# Fitting a minibinder to a helix-turn-helix regulator

The target is a helix-turn-helix transcriptional regulator from Burkholderiales, or possibly one domain of it. The site covers one face of a helix, the loop leading into it, and the nearby N-terminus.

Target sequence: MNIKTAITELRATGLTQQALADLVPCSQSTINAYENGNRATRPSFSIVSKLLELHAERCCAASAPTATTTQIATTGEPHEHS

Starting binder, a helical design of 94 residues: SSEAEQYRRFKAEEARISPREKAESDAIFERSFDAIQDGASPAEARALFERDLGRVRSRRYLRYGLAKLLFVAQSPDFAEFARLNLDLVERRLQ

Structure prediction before any mutation:
């Protein structure tokens, strides 16, 4: 998954650009640039790897997501064993 | 899924290293990644990564580096970077 898609899916969980920036951390303008593929910003390895990390944590481990609970619930699903 | 498995492995190794070791690893990855982004040849980016990696003495640091590299390799944004450098880390752990 590319970084633009990872941000789009993280935003779809209800995160604003500012909230996502706080989690990395980085500036909100950096998140905006990555989300839009803006010309002036090359991906920082640290920021992009953290965004992929957040995506795995919030979007991929939540095979049955609820709007109020993404992955942080204690329901470590057995599907991760297969 | 592979993403979830690689994430768990990466986080397990991250928990075993100090914040300083994590920052140093990130810097090594960033320098080589930036070189590719700036148009360096594969050989140049690999040489830079190998030089920086050669200063690492900690097996926990090397395991973290491998786990992180495998995790990020699942993204097309990092696939070539991972392909260039994965064997260097594996060789140090052999």
């Amino acid at each position: 998954m590319n970084i633009k898609t990872a941000i789009t899916e993280l935003r779809a969980t209800g995160l604003t650009q500012q909230a996502l920036a706080d989690l990395v951390p980085c500036s909100q303008s950096t998140i905006n640039a990555y989300e839009n593929g803006n010309r002036a910003t090359r991906p920082s390895f640290s920021i992009v790897s953290k965004l992929l990390e957040l995506h795995a944590e919030r979007c991929c481990a939540a095979s049955a997501p609820t709007a109020t609970t993404t992955q942080i619930a204690t329901t470590g699903e057995p599907h991760e064993h297969s | 899924s592979s993403e979830a498995e690689q994430y768990r492995r990466f986080k397990a190794e991250e928990a075993r290293i100090s914040p300083r070791e994590k920052a140093e690893s990130d810097a090594i990855f960033e320098r080589s990644f930036d070189a590719i982004q700036d148009g360096a040849s594969p050989a140049e980016a690999r040489a830079l990564f190998e030089r920086d990696l050669g200063r690492v003495r900690s097996r926990r640091y090397l395991r973290y580096g491998l786990a992180k590299l495998l995790f990020v390799a699942q993204s097309p944004d990092f696939a070539e970077f991972a392909r260039l450098n994965l064997d260097l880390v594996e060789r140090r752990l052999q």

All structures and outcomes here come from computation, with binding judged from predicted complexes and never measured. Each mutant is built on the best design so far and compared with it.

## Around the target's Phe45

What happens with K68E and Q74Y? Binder Lys68 rests against target Phe45, while Gln74 makes a backbone-to-backbone hydrogen bond with target Met1. Predicted binding is essentially unchanged, so the starting design stays. Glu68 only grazes Phe45, and Tyr74 keeps the bond, as makes sense for one that uses no side-chain atoms.

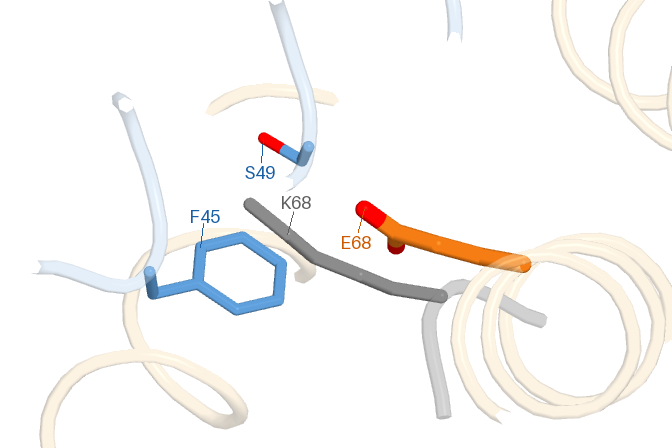
K68E near target Phe45 and Ser49, with the old side chain in gray, the new one in orange and target residues in blue. Here and below, any dashes link polar atoms that lie close in one sampled model; the discussion ignores those that don't recur across predictions.

How do F33W and Q37H fare, both in the binder's second helix? Phe33 packs against target Phe45, and Gln37 just brushes target Arg42 and Pro43. Predicted binding is improved, and this mutant becomes the best design so far. Trp33 keeps Phe45, adds Pro43 and hydrogen bonds to that proline's backbone, while His37 settles against Arg42 and Pro43. Tryptophan offers a broader ring and an NH donor that phenylalanine lacks, which probably suits the loop's exposed backbone. Either mutation could be contributing.

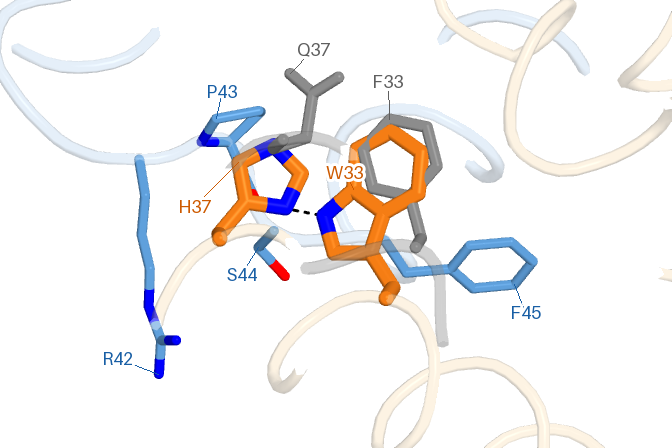
F33W and Q37H beside target Arg42, Pro43, Ser44 and Phe45.

## The target's N-terminus and the far end of its helix

What do two leucines, E3L and S75L, do? Binder Glu3 hydrogen bonds to target His55 and lies against Ala56 and Cys60. Binder Ser75 bonds to the backbone of target Met1 and touches Leu52. Predicted binding is sharply reduced. Leu3 finds no steady contact, and Leu75 touches target Asn2 and Leu52 but loses the Met1 bond. Binder Gln74 and Asp77 also lose their bonds to the N-terminus, suggesting that a bulkier residue at 75 disturbs this polar network.

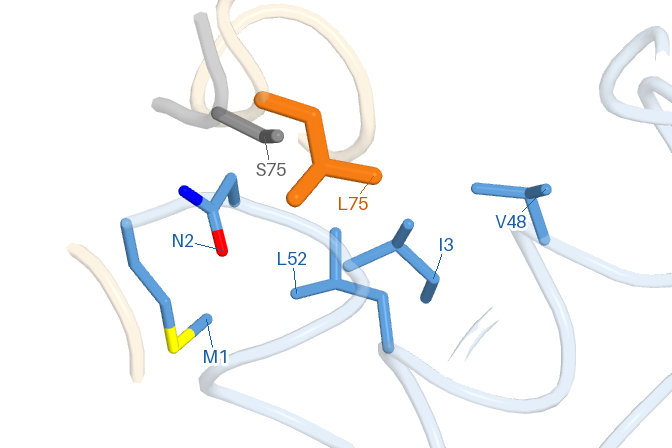
S75L among target Met1, Asn2, Ile3, Val48 and Leu52.

How about Y7F with P76I? Binder Tyr7 lies across target Glu53, Ala56 and Glu57, and Pro76 sits against target Met1 and Asn2. The pair reduces predicted binding. Phe7 keeps the same neighbors, while Ile76 touches Asn2 and takes over the Met1 backbone bond from binder Gln74. Losing proline's rigidity, or tyrosine's hydroxyl beside acidic residues, may be the cost.

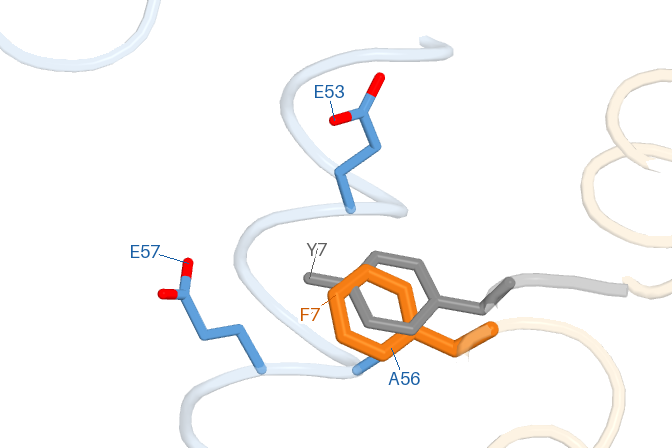
Y7F against target Glu53, Ala56 and Glu57.

What follows from E3N and F29L? Binder Glu3 reaches target His55, Ala56 and Cys60, and Phe29 packs against target Phe45. Predicted binding is reduced. Asn3 is polar but shorter, missing His55 and only skimming the other two. Leu29 still meets Phe45, though it cannot offer ring-to-ring packing.

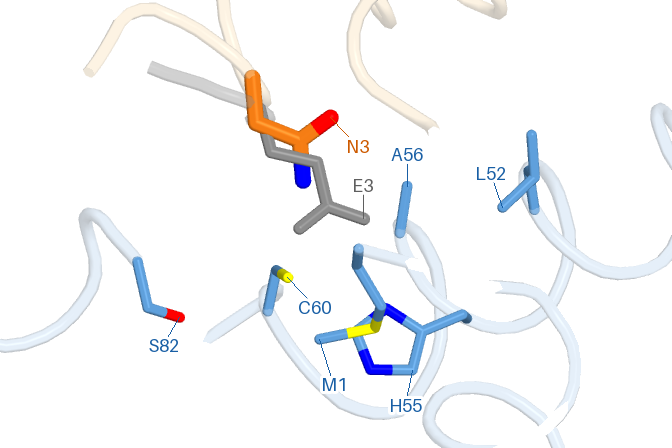
E3N with target Met1, Leu52, His55, Ala56, Cys60 and Ser82.

## The target's loop and the adjoining helix face

What if F29L comes with D34W? Binder Phe29 touches target Phe45, and Asp34 forms a salt bridge with target Arg42. There is a large reduction in predicted binding. Leu29 keeps its contact and Trp34 spreads over target Arg42, Pro43 and Ser44, but the salt bridge is gone. The added surface apparently fails to make up for a lost charge pair, a lost ring at 29, or both.

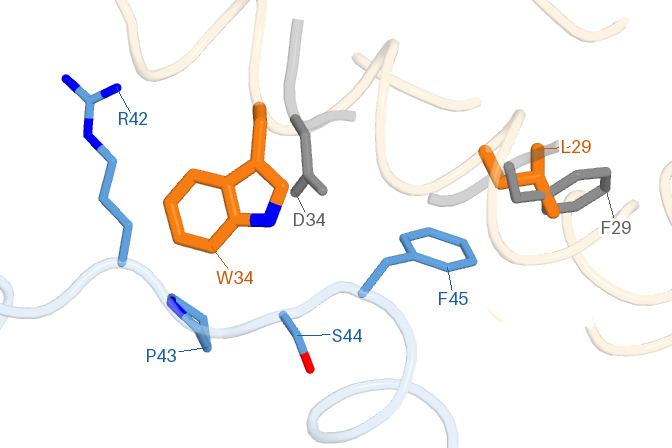
D34W and F29L with target Arg42, Pro43, Ser44 and Phe45.

How does the interface respond to K68R and F78Y? Binder Lys68 leans on target Phe45, while Phe78 nestles among target Phe45, Val48, Ser49 and Leu52. Predicted binding is greatly reduced. The model cannot place the binder reliably, so there are no trustworthy contacts to explain why. A hydroxyl in the largely hydrophobic surroundings of position 78 is one possibility.

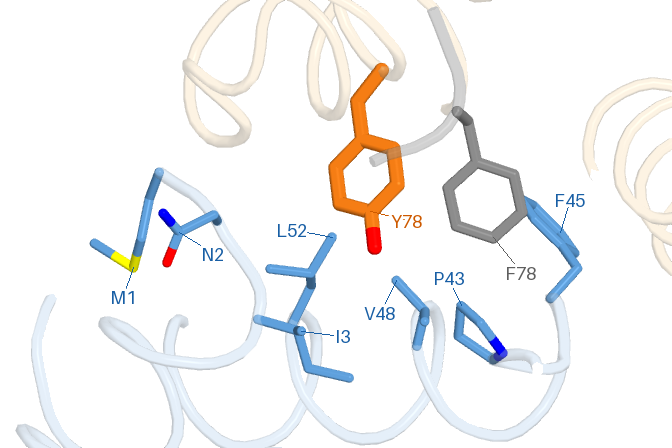
F78Y with target Met1, Asn2, Ile3, Pro43, Phe45, Val48 and Leu52.

What comes of pairing F29L with D77W? Binder Phe29 meets target Phe45, and Asp77 touches target Asn2 and Ile3, hydrogen bonding to the latter's backbone. This mutant shows much reduced predicted binding. Leu29 stays on Phe45, but Trp77 leaves the N-terminus for target Pro43, which binder Trp33 no longer touches. The new ring may compete for that spot, and it cannot accept a hydrogen bond as aspartate does. Binder Glu3 also loses target His55.

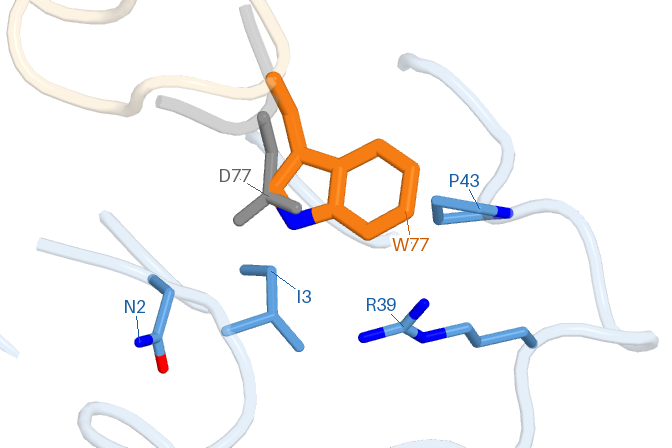
D77W near target Asn2, Ile3, Arg39 and Pro43.

And F29L with F78P? Both binder phenylalanines contact target Phe45, and Phe78 also reaches Val48, Ser49 and Leu52. Predicted binding is reduced. Leu29 holds its contact, but Pro78 touches only Val48, and binder Trp33 slips off target Pro43. Proline is probably too small to cover this patch, and may also distort the binder's helix.

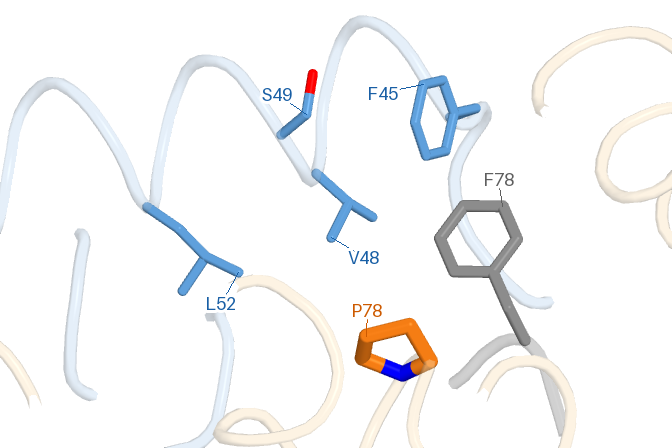
F78P facing target Phe45, Val48, Ser49 and Leu52.

## The edges of the site and the rings between them

What does reversing two charges with E3R and D77R do? Binder Glu3 hydrogen bonds to target His55, and Asp77 to the backbone of target Ile3. Predicted binding is steeply reduced. Arg3 touches only target Cys60, and Arg77 makes glancing contact with target Ile3 and Pro43. Arginine donates hydrogen bonds where the acids accept them, which likely explains why both bonds disappear.

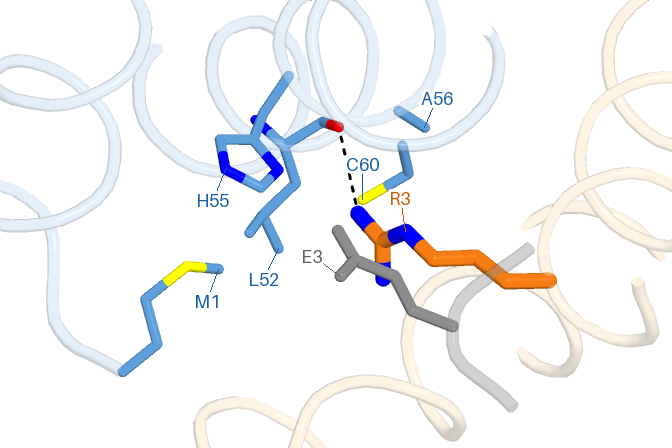
E3R with target Met1, Leu52, His55, Ala56 and Cys60.

How do E3I and E30D play out? Binder Glu3 contacts target His55, Ala56 and Cys60, while Glu30 lies along target Phe45. The result is heavily reduced predicted binding. Ile3 retains only Cys60. Asp30 trades Phe45 for hydrogen bonds to target Ser46, and binder Trp33 loses target Pro43. The new bonds seem a poor exchange for the lost packing and the His55 bond.

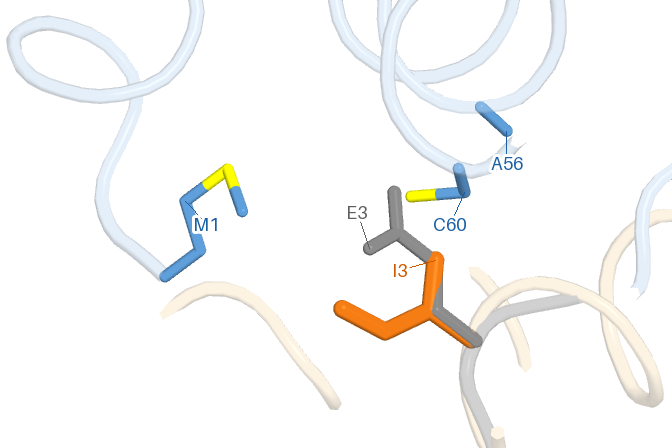
E3I near target Met1, Ala56 and Cys60, with the old binder laid onto the new pose.

What is the effect of F29L with P76Y? Binder Phe29 sits against target Phe45, and Pro76 against target Met1 and Asn2. Predicted binding is reduced. Leu29 again touches Phe45, and Tyr76 makes a backbone bond to Met1 but lacks proline's packing. A compact, rigid residue may fit best at the start of this binder helix. However, every mutant carrying F29L has fallen behind, so the leucine could share the blame.

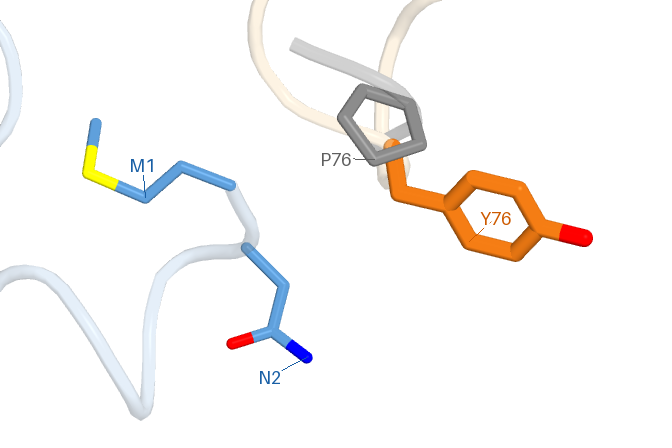
P76Y beside target Met1 and Asn2.

What happens when two rings grow, through F71W and F78Y? Binder Phe71 covers target Leu52, Glu53 and Ala56, and Phe78 covers the stretch from target Phe45 to Leu52. Predicted binding is reduced by a wide margin. Trp71 loses Ala56, while Tyr78 hydrogen bonds to the target backbone at Phe45 and Ser49. Binder Glu3 loses its hold on target His55, Ala56 and Cys60, hinting that the larger rings change how the binder sits.

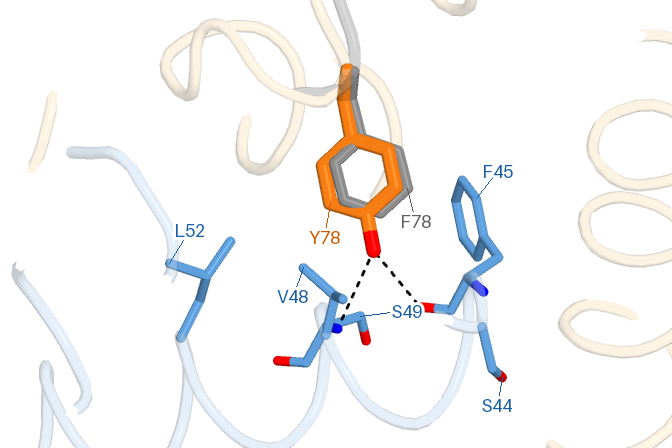
F78Y with target Ser44, Phe45, Val48, Ser49 and Leu52.

How do E3L and F71L compare? Binder Glu3 bonds to target His55, and it shares target Ala56 with Phe71, which also touches Leu52 and Glu53. Predicted binding is strongly reduced. Leu3 packs against Ala56 and Cys60 without the hydrogen bond, and Leu71 keeps only Glu53. Binder Asp77 also loses its bond to target Ile3. Both replacements at 71 lose Ala56, so phenylalanine's shape may be the closest match.

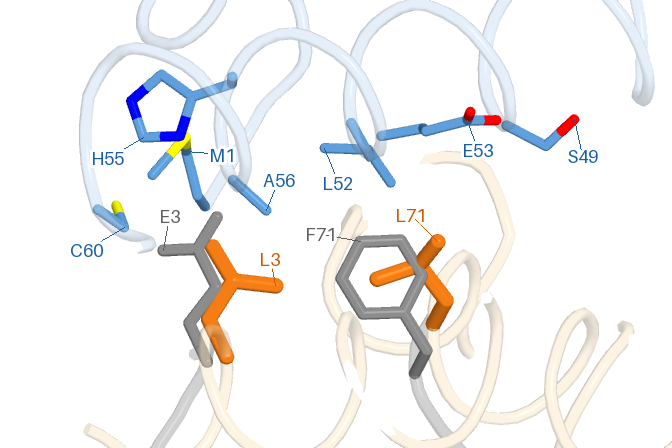
E3L and F71L with target Met1, Ser49, Leu52, Glu53, His55, Ala56 and Cys60.

## Back to Phe45 and its loop

What do E30N and D34W bring? Binder Glu30 rests on target Phe45, and Asp34 pairs with target Arg42. They bring a large reduction in predicted binding. Asn30 hydrogen bonds to target Ser46 and the Phe45 backbone, while Trp34 touches only target Ser44. Binder Trp33 loses target Pro43. Both D34W mutants give up the salt bridge and fare badly, suggesting that an acid suits this position.

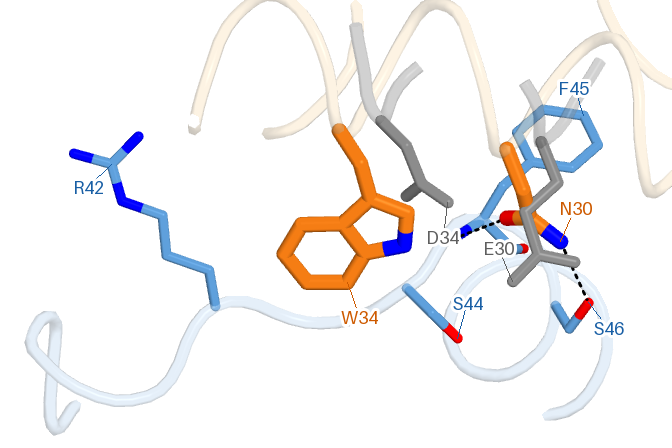
E30N and D34W with target Arg42, Ser44, Phe45 and Ser46.

What about K68F together with F81L? Binder Lys68 packs against target Phe45, which Phe81 hardly reaches. Predicted binding is improved, and both mutations join the best design so far. Phe68 contacts target Phe45 and Ser49, while Leu81 has no lasting target contact. Binder Trp33 and Asp77 now also reach target Val48. An aromatic ring plausibly suits Phe45 better than a charged, flexible lysine, though Leu81 could help indirectly by letting its neighbors repack.

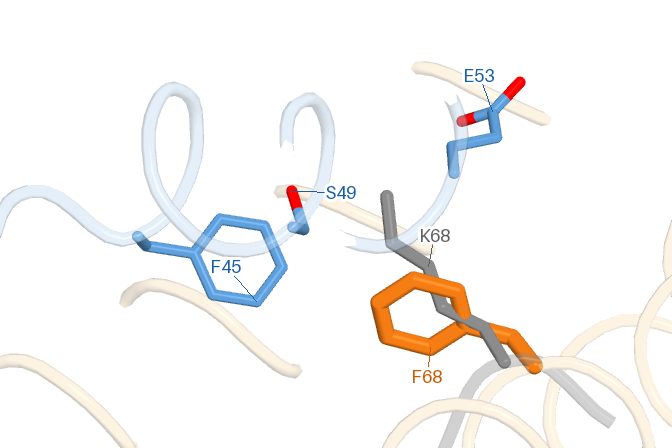
K68F beside target Phe45, Ser49 and Glu53.

Where do Y7R and F68V lead? Binder Tyr7 spans target Glu53, Ala56 and Glu57, and Phe68 touches target Phe45 and Ser49. Predicted binding is severely reduced. The binder shifts, Val68 scarcely meets Phe45, and binder Trp33 loses target Ser44 and Val48. Arg7 keeps tyrosine's neighbors but forms no salt bridge with either glutamate. Valine may be too short, but the earlier Glu68 mutant also lost most of this contact at no overall cost, so Arg7 may matter too.

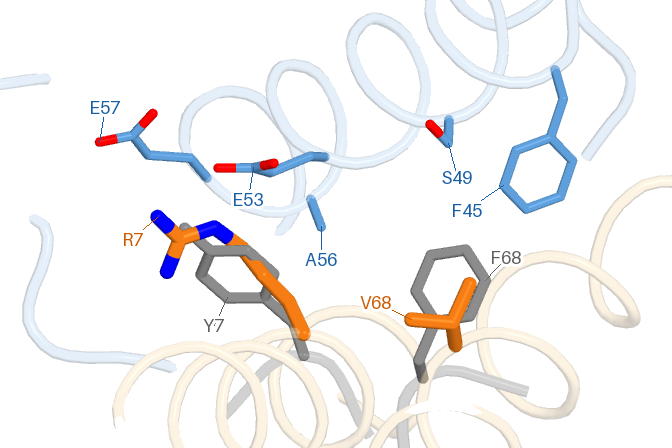
Y7R and F68V with target Phe45, Ser49, Glu53, Ala56 and Glu57.

What results from E30D and W33F? Binder Glu30 touches target Phe45, while Trp33 bonds to the backbone of target Pro43 and packs against Pro43, Ser44, Phe45 and Val48. Predicted binding is reduced. Asp30 still touches Phe45, but Phe33 loses the hydrogen bond along with Ser44 and Val48. This fits a role for tryptophan in the earlier gain, although E30D prevents a clean test.

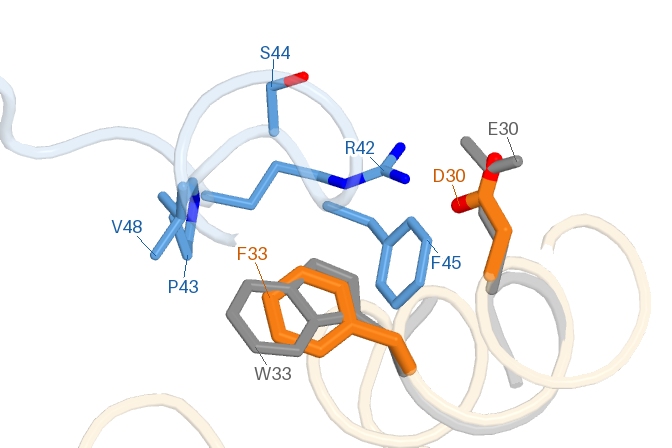
W33F and E30D with target Arg42, Pro43, Ser44, Phe45 and Val48.

## What this target wants from a binder

The best design overall carries F33W, Q37H, K68F and F81L. Its predicted binding is greatly improved over the start, and its interface is modeled with confidence.

Final sequence: SSEAEQYRRFKAEEARISPREKAESDAIFERSWDAIHDGASPAEARALFERDLGRVRSRRYLRYGLAFLLFVAQSPDFAELARLNLDLVERRLQ

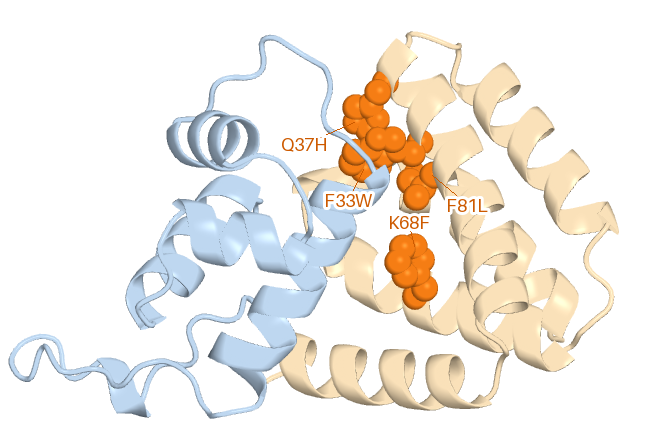
The final complex, with the target in pale blue, the binder in pale orange and side chains that differ from the start as orange spheres.

Because mutations came in pairs, each position's preference is an inference. The predictions favor an aromatic cluster around target Phe45, built from binder Phe29, Trp33, Phe68 and Phe78, with Glu30 alongside. Binder Phe71 and Tyr7 continue the cover along the target helix, from Leu52 to Glu57. At the target's loop, the favored partners are tryptophan at binder position 33, donating a hydrogen bond to the Pro43 backbone, histidine at 37, and aspartates at 34 and 38 pairing with Arg42.

At the edges, the predictions favor polar anchors. Binder Glu3 has the length and chemistry to bond with target His55. Compact Ser75 and Pro76 fit the target's N-terminus, while binder Asp77 bonds to the backbone of target Ile3 and pairs with target Arg39.

The models argue against replacing the acids at binder positions 3, 34 and 77, adding bulk at 75 or 76, and resizing the rings at 71 or 78. New hydrogen bonds are not enough to rescue a mutant that gives up established packing and anchors.